# Reading a nanobody interface around a tryptophan

A tryptophan on a β-strand, with helices and acidic side chains nearby, marks this site on a CbiX/SirB N-terminal domain-containing protein from a Leptospiraceae bacterium. The binder is a 120-residue nanobody, numbered sequentially rather than by an antibody scheme. All structures and outcomes here are computed predictions, not laboratory measurements.

Target: MRSNRGFILLDHGSRRAEANAVVEAVAGEIQNRRPDLSVAWAHLEICPPDLRSVVANMAEDGKREIIVHPFMLAPGKHAARDIPGLVATLESEYPQISFRVTAPIGAHPDLATIVLDRAKV

Starting nanobody: EVQLVESGGGLVQPGGSLRLSCAASGFTIDDYFMAWFRQAPGKEREFVAESRSGRPPRYGASVVGRFTMSRDDSKNTVYLQMNSLRAEDTAVYYCAADLIRRGYYNYRYWGQGTLVTVSS

Every swap alters the nanobody, and residues belong to it unless marked as the target's. The starting design is the first running best.

## 1. Tyr105Met + Asn106Ser

Q: In CDR3, Tyr105 lies against target Ala27, Gly28, Gln31 and Trp41 and hydrogen-bonds to target Glu24's backbone; Asn106 grazes target Arg2 and Asp61. What do Tyr105Met + Asn106Ser do?

A: The design comes out ahead in the prediction and becomes the running best. Met105 gives up the Glu24 bond but keeps the packing and a backbone bond to target Val39, while Ser106 makes little contact. Ile100 gains target Trp41 and Arg58 a salt bridge to target Glu29, though some packing elsewhere goes. Flexible methionine may fit better between helix and strand.

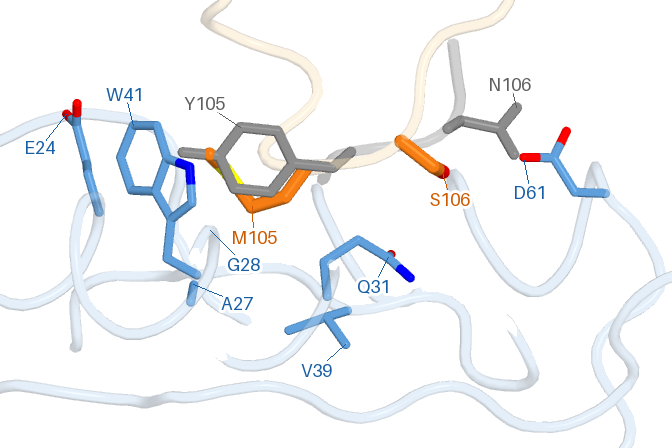
Tyr105Met + Asn106Ser near target Glu24, Gln31 and Trp41, with old side chains gray, new ones orange and target residues blue. Throughout, dashed lines are the polar contacts of just the one model drawn; the text counts only contacts that most of the models share.

## 2. Phe33Trp + Arg58Lys + Gly103Asp

Q: Phe33 in CDR1 touches target Trp41, Arg58 in CDR2 meets target Ala25, Gly28 and Glu29, and Gly103 bonds backbone to backbone with target Trp41. What follows from Phe33Trp + Arg58Lys + Gly103Asp?

A: The prediction puts it far behind, with no reliable pose. Any side chain at 103 might crowd the backbone pairing, but all three swaps are suspects.

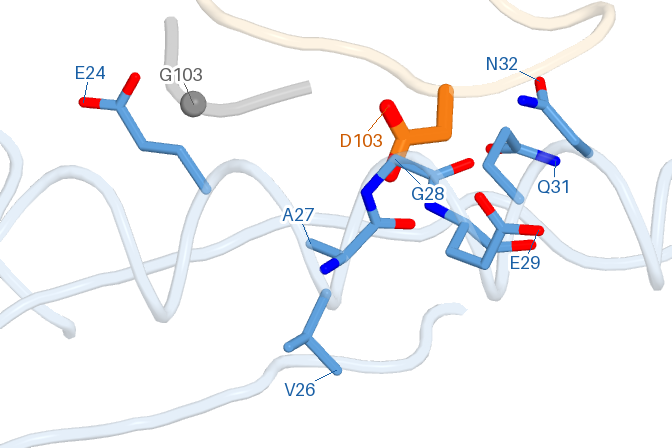
Gly103Asp overlaid on the earlier pose, with target Glu24, Gly28 and Gln31.

## 3. Gly103Ala + Tyr104Lys + Ser106Ile

Q: Beside Gly103, Tyr104 rests on target Met58 and hydrogen-bonds to target Asp61; Ser106 skims target Gln31 and Val39. How about Gly103Ala + Tyr104Lys + Ser106Ile?

A: This comes out far behind, without a dependable placement. Lysine could complement aspartate, but probably cannot replace a ring's broad packing surface.

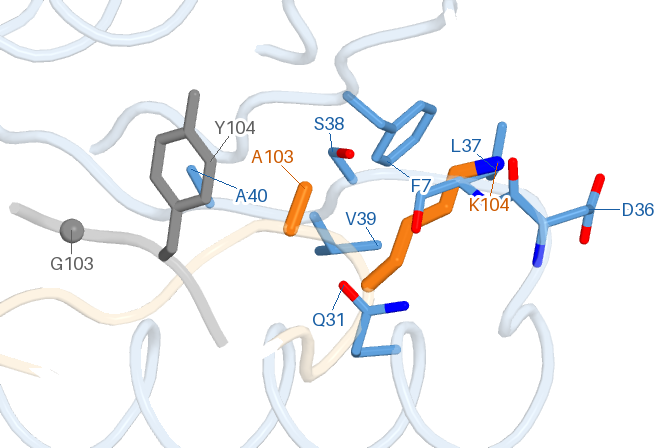
Tyr104Lys + Gly103Ala overlaid on the earlier pose, near target Ser38, Val39 and Ala40.

## 4. Glu50Gln + Arg101Lys + Arg108Asn

Q: Glu50 and Arg108 have no lasting target contact, and Arg101 only brushes target Pro48 and Pro49. Do Glu50Gln + Arg101Lys + Arg108Asn matter?

A: They come out ahead in the prediction and carry forward. Gln50 and Asn108 stay off the target, Lys101 remains marginal, and Tyr104 adds packing against target Asp61. These contacts hardly explain the gain.

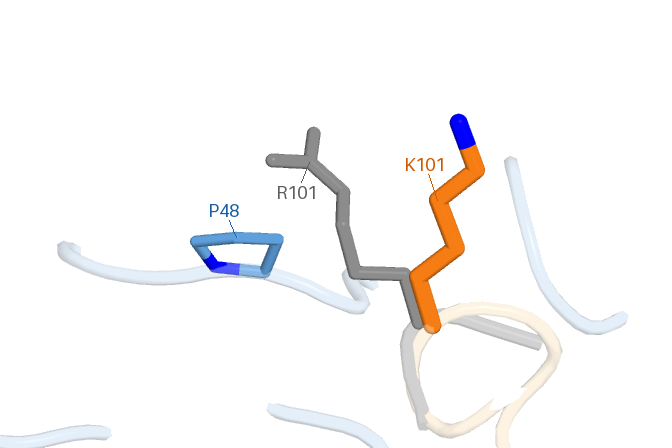
Arg101Lys beside target Pro48.

## 5. Arg58Gly + Ile100Leu + Gly103Arg + Met105Leu

Q: Arg58 pairs with target Glu29, while Ile100, Gly103 and Met105 all meet target Trp41. Where do Arg58Gly + Ile100Leu + Gly103Arg + Met105Leu lead?

A: Far behind in the prediction, with no convincing pose. Even the mild leucine swaps alter branching, and several contacts around the tryptophan may be disturbed together.

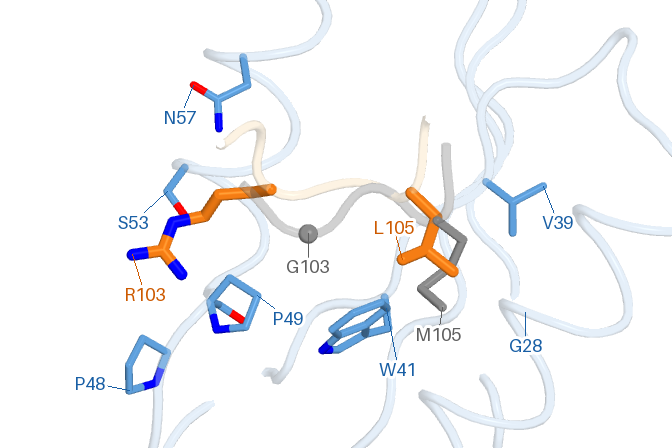
Met105Leu + Gly103Arg with target Gly28, Trp41 and Asn57.

## 6. Phe33Arg + Asp98Asn + Ser106Asn

Q: Phe33 leans on target Trp41, Asp98 has no stable partner, and Ser106 grazes target Met1 and Gln31. What of Phe33Arg + Asp98Asn + Ser106Asn?

A: The design comes out behind. Arg33 forms a salt bridge with target Glu24, Asn106 contacts target Gln31, and Asn98 finds no partner. Positions 33 and 100 both lose target Trp41, and that nonpolar cover may be worth more than the new charge pair.

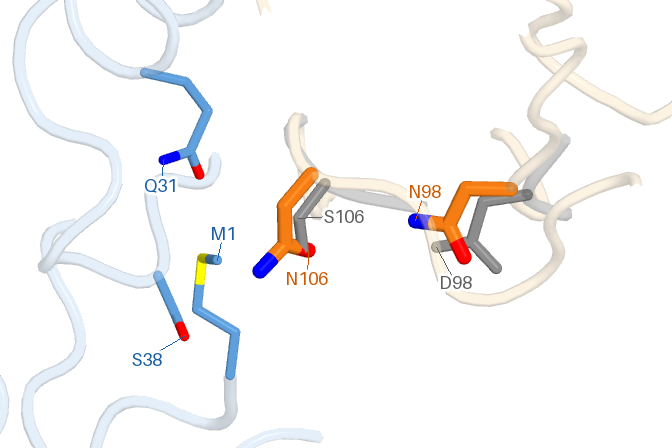
Ser106Asn + Asp98Asn with target Met1, Gln31 and Ser38.

## 7. Arg58Lys + Asp98Asn

Q: Arg58 lies over target Ala25 and Gly28 and reaches target Glu29; Asp98 stays off the target. How do Arg58Lys + Asp98Asn fare?

A: They fall far behind in the prediction, and the pose is uncertain. Design 6 holds a pose with Asn98, so suspicion falls on Lys58, which keeps the charge but lacks arginine's reach and flat tip.

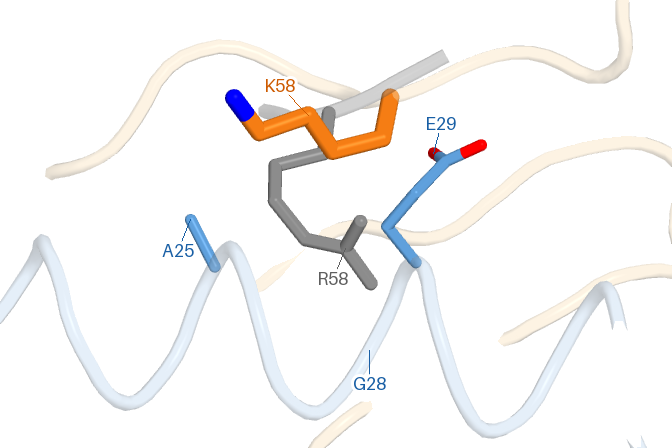
Arg58Lys beside target Ala25, Gly28 and Glu29.

## 8. Arg102Asn + Ser106Arg

Q: Arg102 touches target Asn57 and forms a salt bridge with target Asp61, while Ser106 is peripheral. What happens with Arg102Asn + Ser106Arg?

A: The prediction leaves this far behind. Asn102 keeps only a backbone bond to target Asn57, as Arg106 takes over that residue and pairs with target Glu60 and Asp61. Arg58, Tyr104 and Met105 each lose some packing despite gains elsewhere, so relocating the arginine may distort the fit.

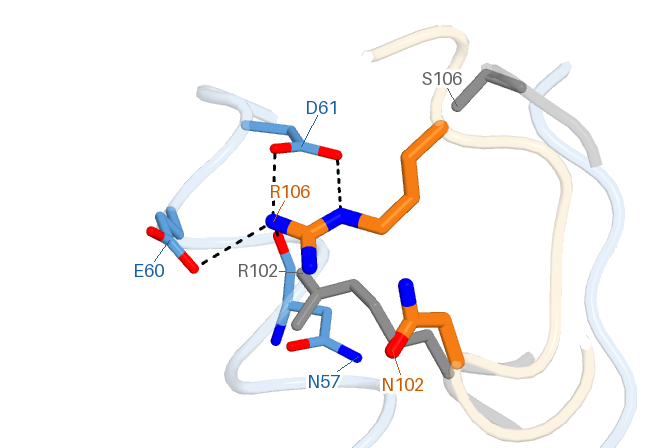
Ser106Arg + Arg102Asn near target Asn57, Glu60 and Asp61, with the old binder overlaid on the new pose.

## 9. Arg58Ala + Ile100Thr + Tyr104Val + Ser106Asp

Q: Arg58 covers target Ala25 and Gly28, Ile100 meets target Trp41, Tyr104 meets target Met58 and Asp61, and Ser106 touches little. What comes of Arg58Ala + Ile100Thr + Tyr104Val + Ser106Asp?

A: With no trustworthy pose, the design comes out far behind. Three packing side chains shrink and an acid arrives near an acidic surface; any could contribute.

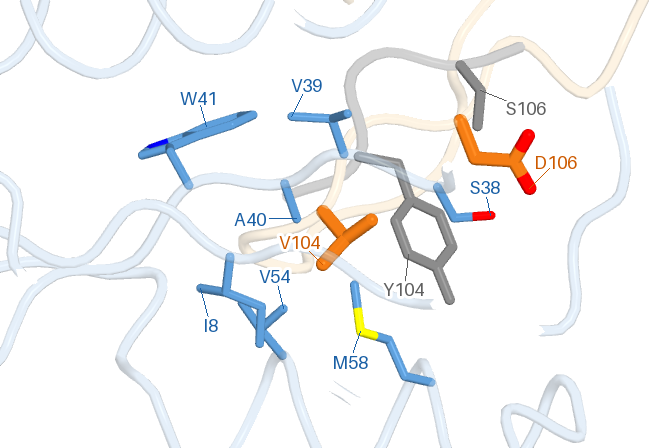
Tyr104Val + Ser106Asp overlaid on the earlier pose, near target Ala40, Val54 and Met58.

## 10. Arg52Tyr + Tyr104Arg

Q: Arg52 in CDR2 forms a salt bridge with target Glu24, and Tyr104 contacts target Met58 and Asp61. What do Arg52Tyr + Tyr104Arg bring?

A: The exchange lands far behind in the prediction, with no settled pose. It removes a charge partner and an aromatic ring, which likely serve different local needs.

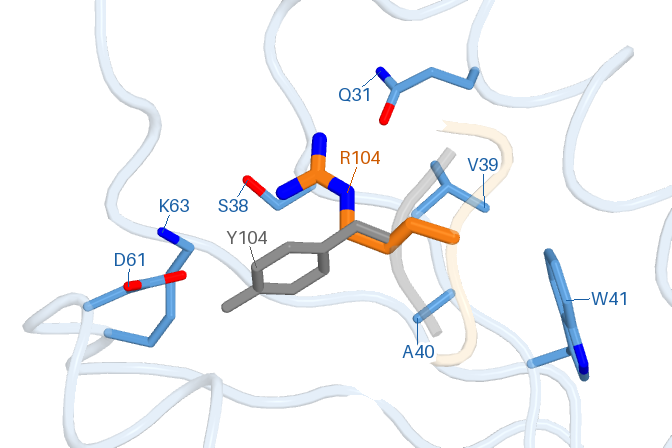
Tyr104Arg with target Ser38, Ala40 and Asp61.

## 11. Phe33Asp + Lys101Ile + Met105Phe

Q: Phe33 and Met105 both touch target Trp41, and Lys101 brushes target Pro49 and Asn57. How do Phe33Asp + Lys101Ile + Met105Phe compare?

A: They come out far behind, and the binder cannot be placed confidently. Asp33 may repel target Glu24, and a rigid ring may suit 105 less than methionine.

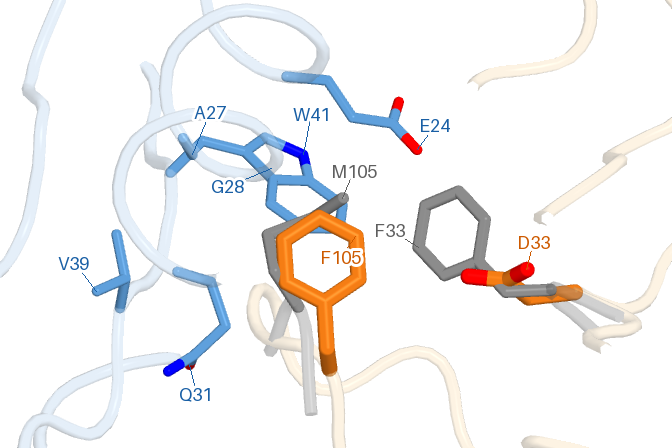
Met105Phe + Phe33Asp near target Glu24, Gly28 and Trp41.

## 12. Met105Tyr + Ser106Asn

Q: Met105 fits against target Ala27, Gly28, Gln31 and Trp41, with Ser106 at the margin. What if Met105Tyr + Ser106Asn restore the starting pair?

A: In the prediction, the design drops far behind. Tyr105 regains its bond to target Glu24's backbone and Asn106 touches little, but Ile100 loses target Trp41 and Tyr104 stops packing against target Asp61. Echoing design 1, this pair seems to cost its neighbors their fit.

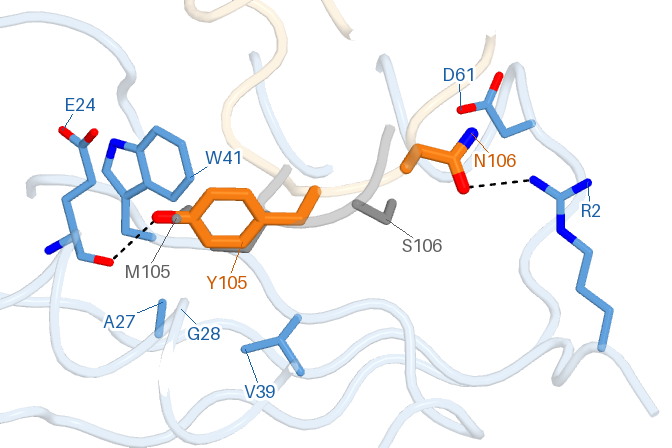
Met105Tyr + Ser106Asn near target Glu24, Trp41 and Asp61.

## 13. Asp30Ser + Asp31Asn + Asp98Asn + Lys101Tyr

Q: Asp30, Asp31 and Asp98 lack steady target partners, and Lys101 skims target Pro49 and Asn57. What is the effect of Asp30Ser + Asp31Asn + Asp98Asn + Lys101Tyr?

A: This design comes out ahead and is the new running best. Asn98 hydrogen-bonds to target Arg2, Tyr101 settles on target Pro48, and Arg102 adds bonds to target Asn57 and Glu60; Ser30 and Asn31 stay clear. Ring-on-proline packing and less negative charge may both help, though no swap is isolated.

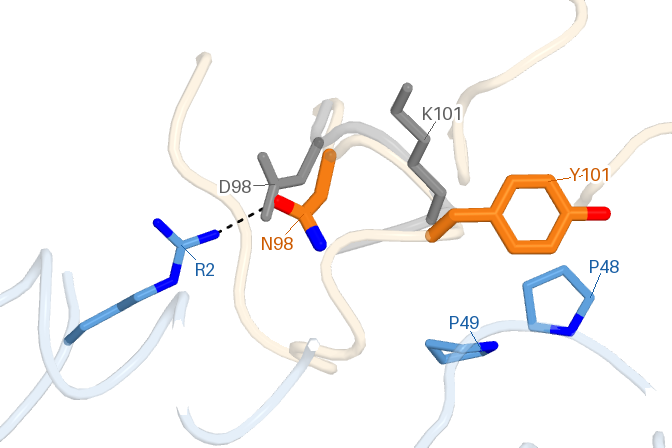
Lys101Tyr + Asp98Asn with target Arg2, Pro48 and Pro49.

## 14. Arg52Ser + Arg102His + Tyr104Lys + Tyr107Phe

Q: Arg52 pairs with target Glu24, Arg102 with target Glu60 and Asp61; Tyr104 touches target Arg2, Ser38, Met58 and Asp61, and Tyr107 nothing steadily. How do Arg52Ser + Arg102His + Tyr104Lys + Tyr107Phe turn out?

A: Far behind is the predicted result, with no credible pose. Removing two salt-bridging arginines and the ring at 104 probably weakens both sides of the interface.

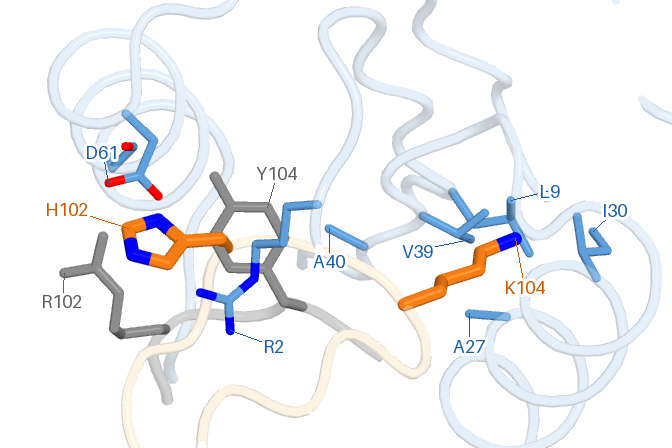
Tyr104Lys + Arg102His overlaid on the earlier pose, with target Val39, Asn57 and Asp61.

## 15. Asn98Asp + Tyr101Phe + Arg102Glu + Gly103Arg

Q: Asn98, Tyr101, Arg102 and Gly103 engage target Arg2, Pro48, the Glu60–Asp61 pair and Trp41, respectively. What follows Asn98Asp + Tyr101Phe + Arg102Glu + Gly103Arg?

A: The design comes out far behind, and its pose shifts. Arg103 takes the acidic pair but loses the backbone bond to target Trp41. Phe101 and Glu102 disengage, Asp98 turns to target Gln31, and Phe33 and Arg52 lose their partners. Salt bridges apparently cannot make up for a displaced loop.

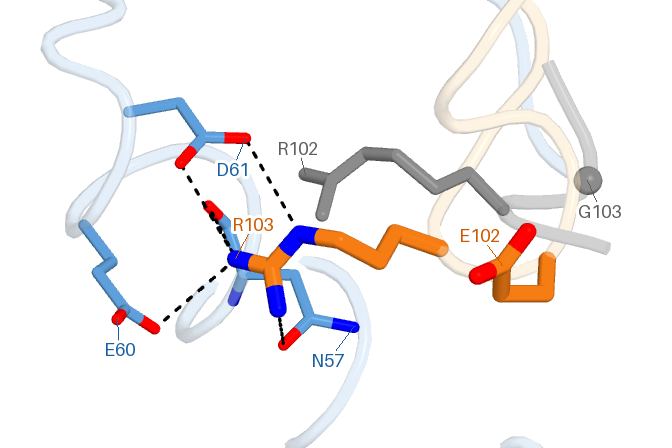
Gly103Arg + Arg102Glu near target Asn57, Glu60 and Asp61, with the old binder overlaid on the new pose.

## 16. Arg58Phe + Met105Tyr

Q: Arg58 rests on target Ala25 and Gly28, and Met105 on target Ala27, Gly28, Gln31 and Trp41. What do Arg58Phe + Met105Tyr do?

A: The prediction places them far behind, without a firm pose. Two stiff rings may fit this helix face less well than long, flexible side chains.

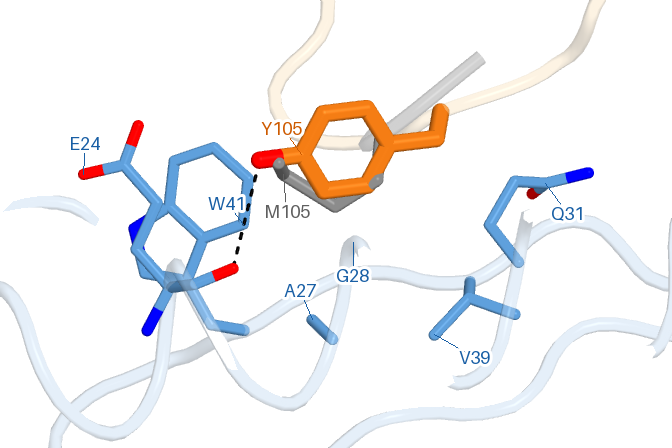
Met105Tyr near target Ala27, Gly28 and Trp41.

## What this target wants

Design 13, which inherits designs 1 and 4, is the overall best. It comes out far ahead of the start, with moderate confidence in its predicted interface.

Final nanobody: EVQLVESGGGLVQPGGSLRLSCAASGFTISNYFMAWFRQAPGKEREFVAQSRSGRPPRYGASVVGRFTMSRDDSKNTVYLQMNSLRAEDTAVYYCAANLIYRGYMSYNYWGQGTLVTVSS

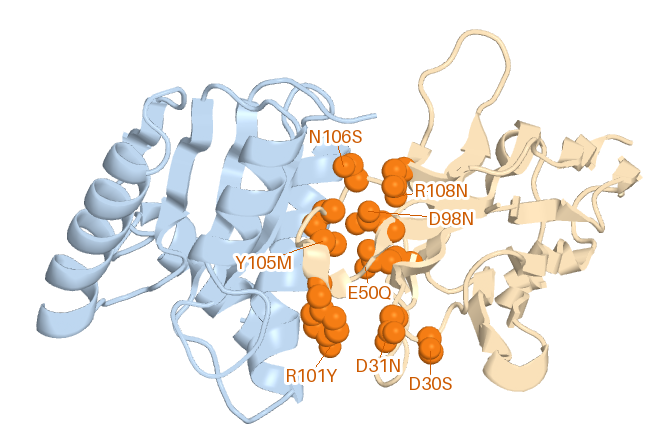
The final complex, with the target pale blue, the binder pale orange and side chains that differ from the start as orange spheres.

Swaps always come in groups, so preferences at single positions are inferences. The predictions favor a CDR3 bonded to the target's strand through the backbones of Gly103 and Met105, with nonpolar Phe33, Ile100 and Met105 around target Trp41. They favor tyrosine at 104 against target Met58 and Asp61, and small, polar serine at 106. Tyr101 on target Pro48 and neutral Asn98 by target Arg2 may add to the rim.

Arginines suit the surrounding helices: Arg52 and the untested Arg55 at target Glu24, Arg58 over target Ala25 and Gly28, and Arg102 at target Glu60 and Asp61. The predictions disfavor designs with a side chain at 103, a ring at 105, a charge at 33, or a replacement for Tyr104 or Arg52, Arg58 or Arg102. Above all, they argue against buying a new polar contact with the packing and backbone pairing around target Trp41.